The target was an acyl-CoA thioesterase from Bacteroidota, or possibly one domain of it. The binding site lay across the face and edge of a beta sheet, taking in nearby loops and part of a helix.

Target sequence: MSTEGPALPVGLDIAVAWGEQDLFGHVNNVVFFRWMENVRMHFLERVGLLHPRGEQAVSVILASTTCHFKRPVHWPATLHIRTGAVHVGNTSFTLAYRLTDHEGALVAEGTSVQVVYDYDVGRKVPIPASVRAAIATLA

Starting design, a 72-residue minibinder: GFSVKVDLDDDYDDPDSVRYWVFAYEDGEPSPNALIMTVSDDGIEFERDPNNDDEEYFDRMERLALEILGLA

Folding the sequences together gives this model.
Amino acid sequence: MSTEGPALPVGLDIAVAWGEQDLFGHVNNVVFFRWMENVRMHFLERVGLLHPRGEQAVSVILASTTCHFKRPVHWPATLHIRTGAVHVGNTSFTLAYRLTDHEGALVAEGTSVQVVYDYDVGRKVPIPASVRAAIATLA
Amino acid sequence: GFSVKVDLDDDYDDPDSVRYWVFAYEDGEPSPNALIMTVSDDGIEFERDPNNDDEEYFDRMERLALEILGLA
Repeated sequence: MSTEGPALPVGLDIAVAWGEQDLFGHVNNVVFFRWMENVRMHFLERVGLLHPRGEQAVSVILASTTCHFKRPVHWPATLHIRTGAVHVGNTSFTLAYRLTDHEGALVAEGTSVQVVYDYDVGRKVPIPASVRAAIATLA
Repeated sequence: GFSVKVDLDDDYDDPDSVRYWVFAYEDGEPSPNALIMTVSDDGIEFERDPNNDDEEYFDRMERLALEILGLA
């Protein structure tokens, strides 16, 4: 059994903010989904499915996410979140996520399913060839 | 108004079930969240983004999807 997970080429370093803790002194679980969203946006930008404050008709719609939490997070902490595509279909793809602490210990892992969607025509569309190539290059 | 479109997931490869994407529109504008509907002999399952806590939004999508497919 390999100890290597799937390749997760896109990542962010996260400095946990004091205000992200709830009244019990733990980082709120909803914050983990926000960190997943942040790294997902970077992935989308790198593959051409998101442009900062630009106009692009072809983008994604988020259909589902999962997150499996392994340990709590307390301020102060520095975390590392990484994502990459683990399944690529004709009109959709699945990202996997791993969140680790500064020592490399697993904090959380998860998935998200995105459908490629053309907002001008109002329907799902095949992953554009350039996007498919970019995803393959990152893998 | 609020409307829903149900699309077959052509990439889904399970001989015992059928999966659909469910898209929502508010006054003609597509919503940023969809949901997944899977139909099998065991029943109907929905998957959604748990980070979006608008339960009424998703409940309405589910009801309309069932009506569109004649499963309500």

All structures and binding outcomes here were computed, and none was measured.

## Design 1: W21->D + D49->L

W21->D + D49->L ranked worse than the start. In the binder's second strand, W21 had rested against target A63, S92, V113, V115 and K124, while loop residue D49 had touched target L62 and hydrogen-bonded to T65. The variant could not be placed reliably. A charge on that largely nonpolar patch and a lost hydrogen bond were both plausible costs.

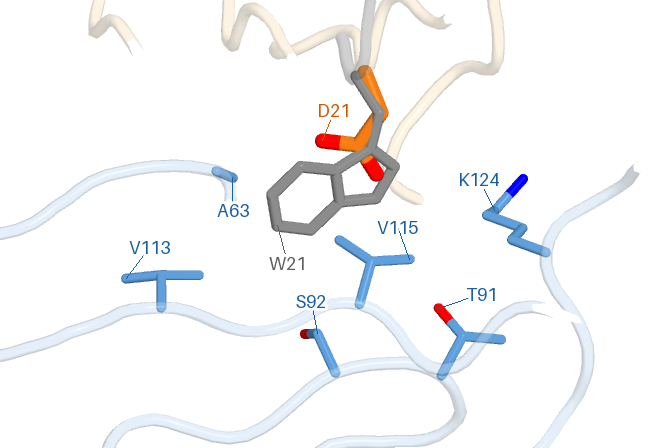
W21->D laid onto the earlier pose, with the old side chain gray, the new one orange, and target residues including A63, V113 and V115 blue. Here and below, any dashes link polar atoms that lie close in one sampled model; the text goes by what most predictions agree on, which may be fewer bonds.

## Design 2: D7->Q + P30->M

D7->Q + P30->M was predicted to bind worse than the start. D7, in the first strand, had formed a salt bridge with target K124, and loop residue P30 had leaned on target Y117 and Y119. No dependable pose emerged. Either the missing charge or the longer, more flexible methionine could have been responsible.

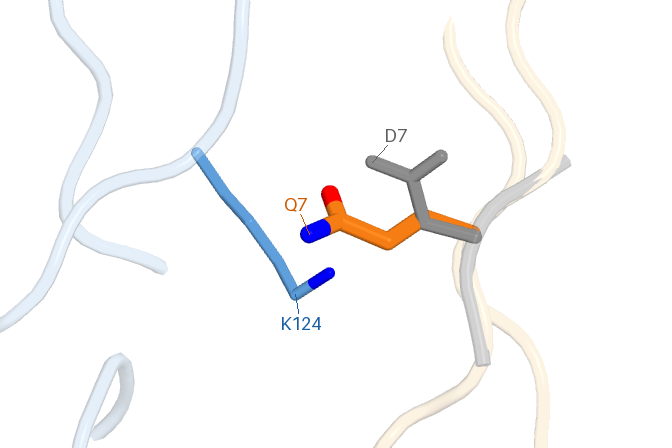
D7->Q laid onto the earlier pose, beside target K124.

## Design 3: E29->K + R48->Q

E29->K + R48->Q ranked better than the start and became the running best. Both positions lay in binder loops, and residue 29 had no stable target contact before or after. R48 had only grazed target A63, S64 and T65, whereas Q48 made a backbone hydrogen bond with A63.

Binder F23 also reached target K124, and binder E47 hydrogen-bonded to target S64. In exchange, the binder lost D7's salt bridge, W21's contact with target S92 and A34's backbone bond to target L62. Neither mutation could be credited alone.

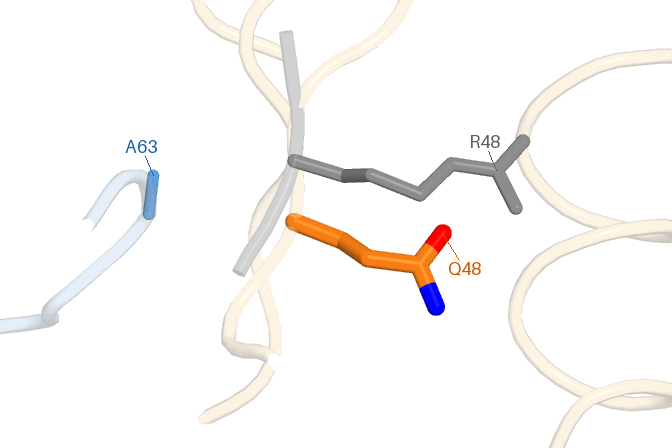
R48->Q beside target A63.

## Design 4: P32->V

P32->V gave a poorer predicted binder than design 3. At this loop position, proline and valine alike only brushed target I61 and Y119, but binder Q48 lost its backbone bond to target A63. Proline may have helped by restraining the loop's shape.

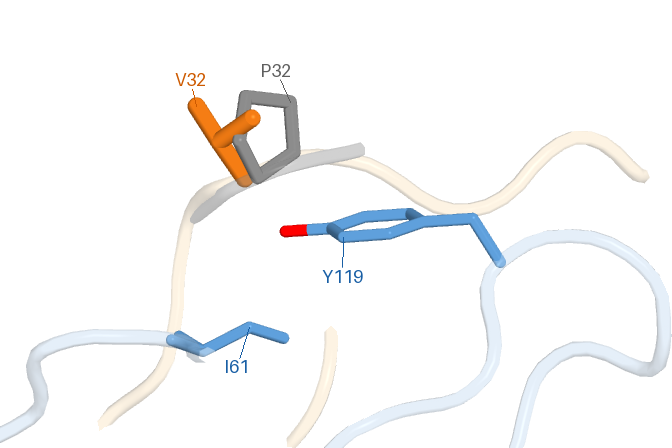
P32->V near target I61 and Y119.

## Design 5: D7->Q

On its own, D7->Q ranked far worse than design 3. There, the aspartate had lain against target K124 without a salt bridge, and with glutamine the model found no convincing placement. A negative charge near the lysine may still have mattered, though the contacts did not explain so large a drop.

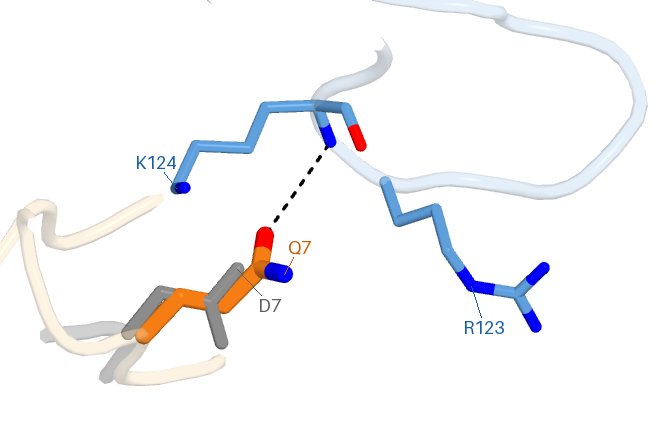
D7->Q with target R123 and K124.

## Design 6: A34->G

A34->G was predicted to bind far better than design 3 and was carried forward. Alanine in this loop had only skimmed target I61, L62 and A63. Glycine made a backbone hydrogen bond with target L62, as did binder P32. Removing the methyl group probably gave the loop room or flexibility to settle against the target strand.

D7's salt bridge and W21's contact with target S92 returned, while the contacts that binder F23, E47 and Q48 had gained in design 3 disappeared.

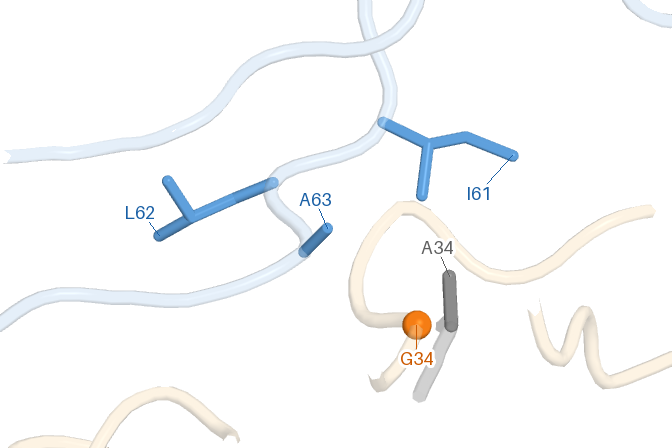
A34->G alongside target I61, L62 and A63.

## Design 7: P30->V

P30->V ranked better than design 6 and took over as the running best. Valine sat against target Y117 and Y119 just as proline had, and binder Y25 lost its hydrogen bond to the backbone of target G122. The branched side chain may have fitted the aromatic rings more closely, but the contacts showed no clear reason for the gain.

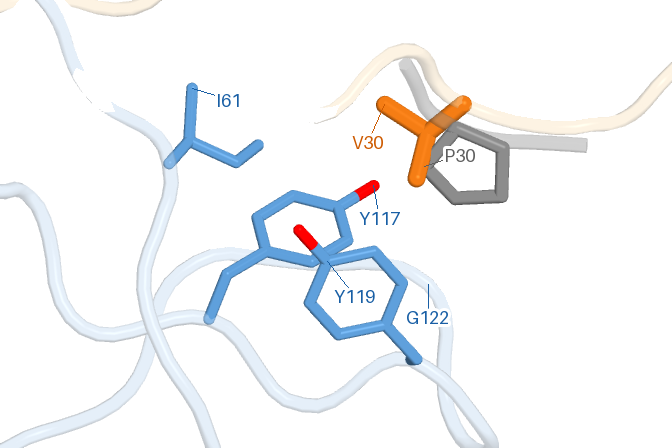
P30->V with target I61, Y117, Y119 and G122.

## Design 8: D11->Q

By the model, D11->Q was far less likely to bind than design 7. From its binder loop, D11 had nestled against target G89 and N90, hydrogen-bonding to the backbone of N90, T91 and S92 and to the side chains of the last two. Glutamine kept only the contact and backbone bond with N90, and binder L8 lost its backbone's bond to target K124. A short carboxylate apparently suited this target loop better than a longer, neutral amide.

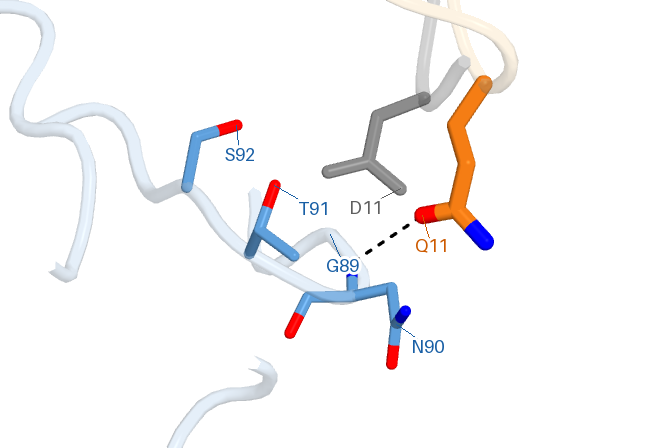
D11->Q at target G89, N90, T91 and S92.

## Design 9: V30->K + E47->R

V30->K + E47->R was computed to be highly unfavorable relative to design 7. Binder V30 had rested on target Y117 and Y119, while E47, in the fourth strand, had scarcely reached target A63 and S64. The new pose was uncertain. Losing compact nonpolar packing or adding positive charge might have hurt, but the two mutations were not separated.

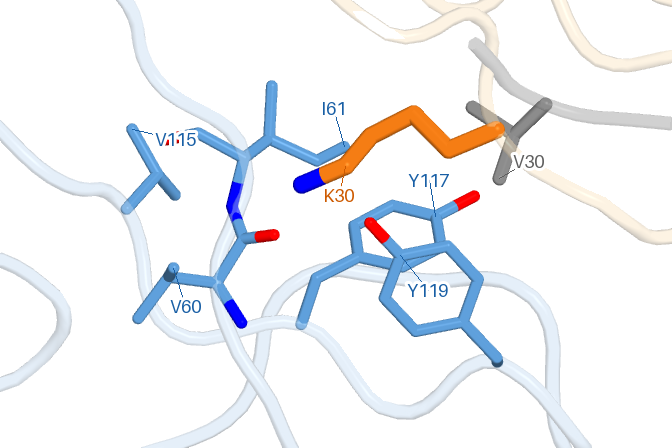
V30->K laid onto the earlier pose, near target I61, Y117 and Y119.

## Design 10: F23->D + Y25->Q

F23->D + Y25->Q made a much poorer predicted binder than design 7. On the second strand, F23 had covered target I61, V115 and Y117, and Y25 had hydrogen-bonded to Y117. Without the two rings, no reliable complex was found. Burying aspartate against nonpolar side chains was probably costly, although the tyrosine's loss may have contributed.

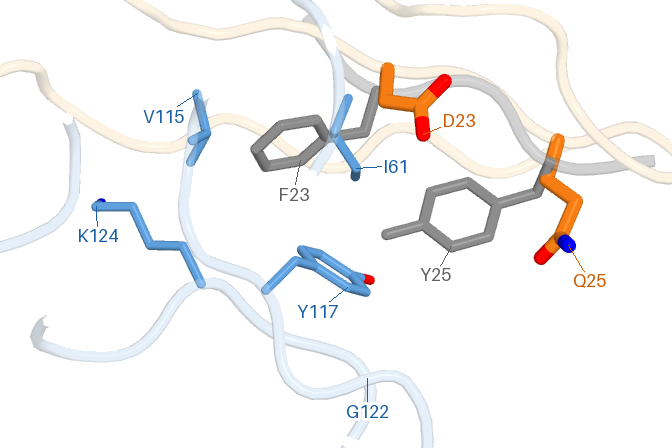
F23->D + Y25->Q laid onto the earlier pose, by target I61, V115 and Y117.

## Design 11: W21->E + V30->F

W21->E + V30->F ranked far worse than design 7. The binder could no longer be positioned with confidence. Glutamate put a charge where tryptophan had covered the patch around target V113 and V115, and phenylalanine added bulk where valine had met target Y117 and Y119. Either could have disrupted the fit.

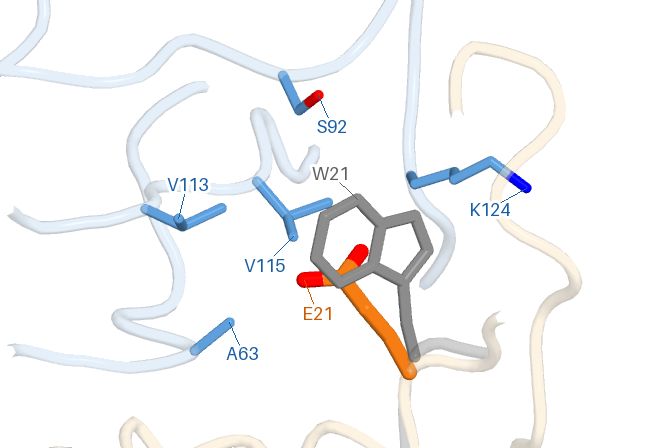
W21->E laid onto the earlier pose, facing target A63, V113 and V115.

## Design 12: Y25->W + G34->F

With Y25->W + G34->F, binding was predicted to be far worse than for design 7. The binder adopted a different pose. Its residue 25 gave up the hydrogen bond to target Y117 and merely grazed target H68, while residue 34 lost its backbone bond to target L62 and had no lasting contact. The original arrangement may have lacked room for one or both larger side chains.

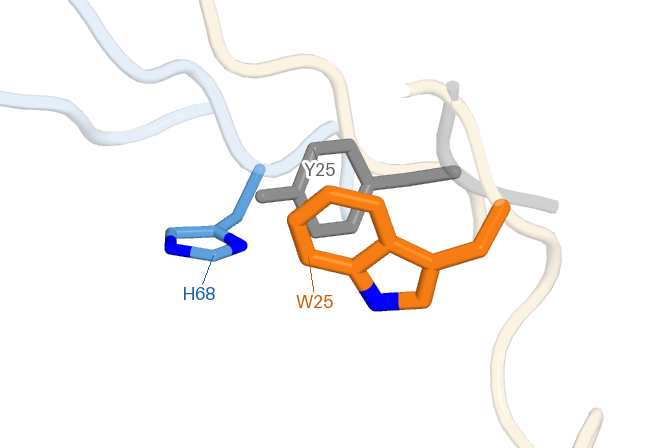
Y25->W near target H68, with the old binder laid onto the new pose.

## Design 13: W21->R

W21->R alone was computed to be strongly unfavorable compared with design 7. No trustworthy pose remained once the indole covering target A63, V113 and V115 was gone. Arginine was presumably a poor match for that nonpolar surface and for neighboring target K124. The paired mutations in designs 1 and 11 were consistent with negative charge being unwelcome here too.

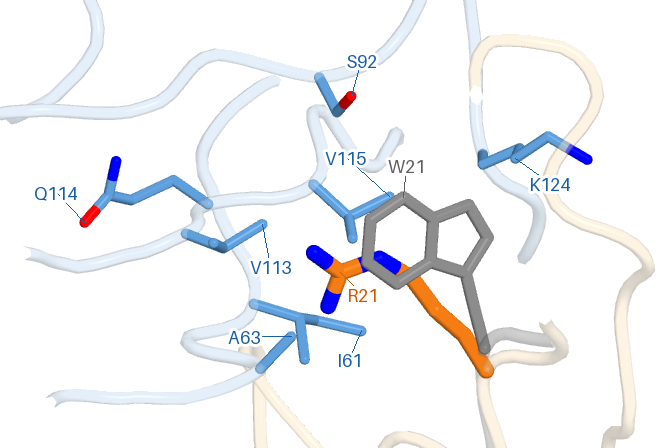
W21->R laid onto the earlier pose, among target A63, V113, V115 and K124.

## Design 14: N51->Y

N51->Y produced a better predicted binder than design 7 and was kept. Asparagine in this binder loop had touched only F33 of the target helix. Tyrosine spread across target V30, F33, R34 and E37, suggesting that its broad ring made use of surface the smaller amide could not reach.

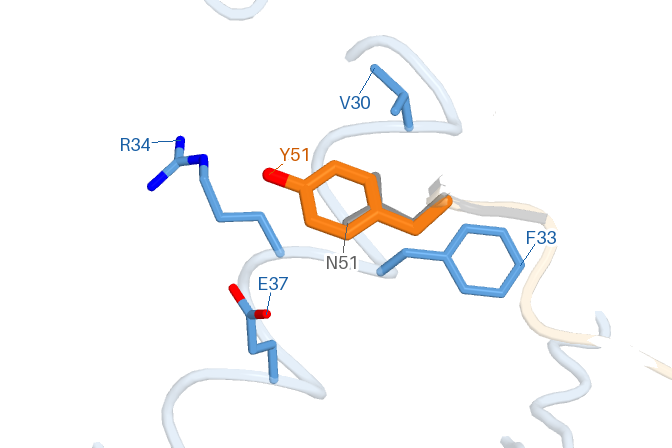
N51->Y against target V30, F33, R34 and E37.

## Design 15: D11->L

D11->L ranked far worse than design 14. Leucine still lay against target G89 and N90, but aspartate's hydrogen bonds to target N90, T91 and S92 were gone, and binder L8 again lost its bond to target K124. Together with design 8, this suggested that the target loop needed well-placed hydrogen-bond acceptors more than bulk.

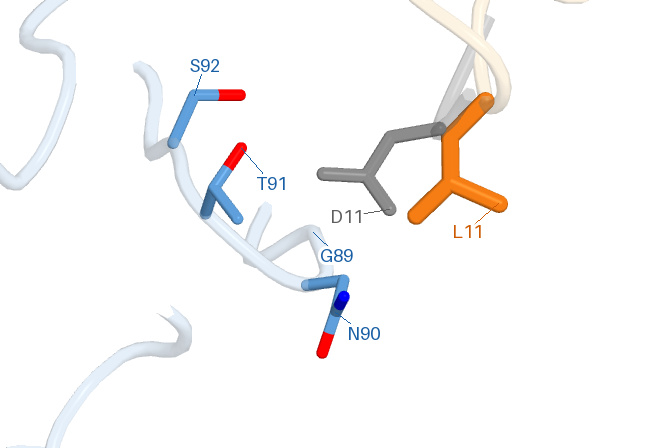
D11->L at target G89, N90, T91 and S92.

## Design 16: P32->W

P32->W was, by the model, much less likely to bind than design 14. Proline had made a backbone hydrogen bond with target L62, and the variant had no well-defined placement. Since valine had also ranked worse here, the loop probably benefited from proline's compact, rigid ring.

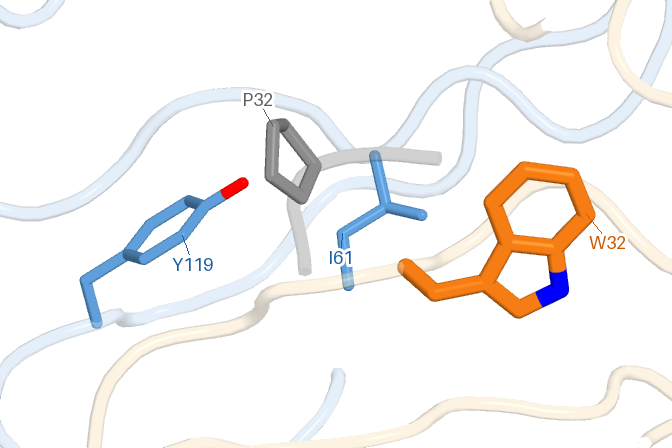
P32->W laid onto the earlier pose, near target I61 and Y119.

## The final design

Design 14 was the best overall and ranked far better than the start. It carried E29->K + P30->V + A34->G + R48->Q + N51->Y, and its interface was predicted with confidence.

Final sequence: GFSVKVDLDDDYDDPDSVRYWVFAYEDGKVSPNGLIMTVSDDGIEFEQDPYNDDEEYFDRMERLALEILGLA

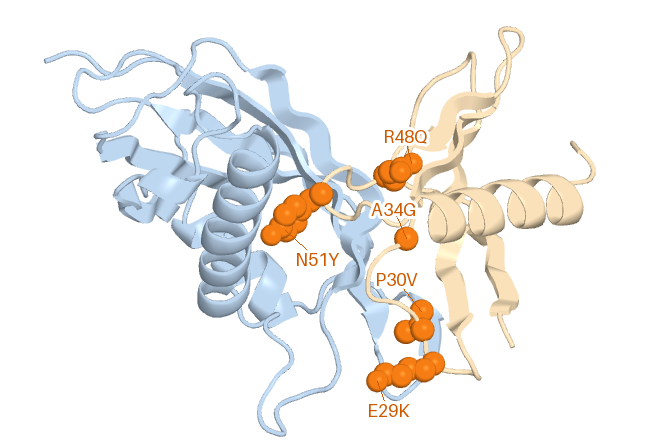
The whole final complex, with the target pale blue, the binder pale orange, and side chains that differ from the start as orange spheres.

## What the target wanted

The predictions favored an aromatic center, with binder W21 and F23 covering target I61, A63, V113 and V115, and binder I36 packed alongside. Around it they favored a compact nonpolar residue at binder position 30 against target Y117 and Y119, and a tyrosine at binder position 51 against the helix. Binder Y25 added a hydrogen bond to target Y117, though it was never changed alone.

The preferred polar anchors were aspartates: binder D7 beside target K124, and binder D11 bonding to target N90, T91 and S92. Binder P32 and G34 paired through their backbones with target L62, with proline preferred at the first position and glycine at the second. Binder Q48 and D49 also hydrogen-bonded to target T65, but their individual value was untested.

The predictions argued against charges in the aromatic center, neutral replacements for binder D7 or D11, and bulky side chains in the loop that paired with target L62.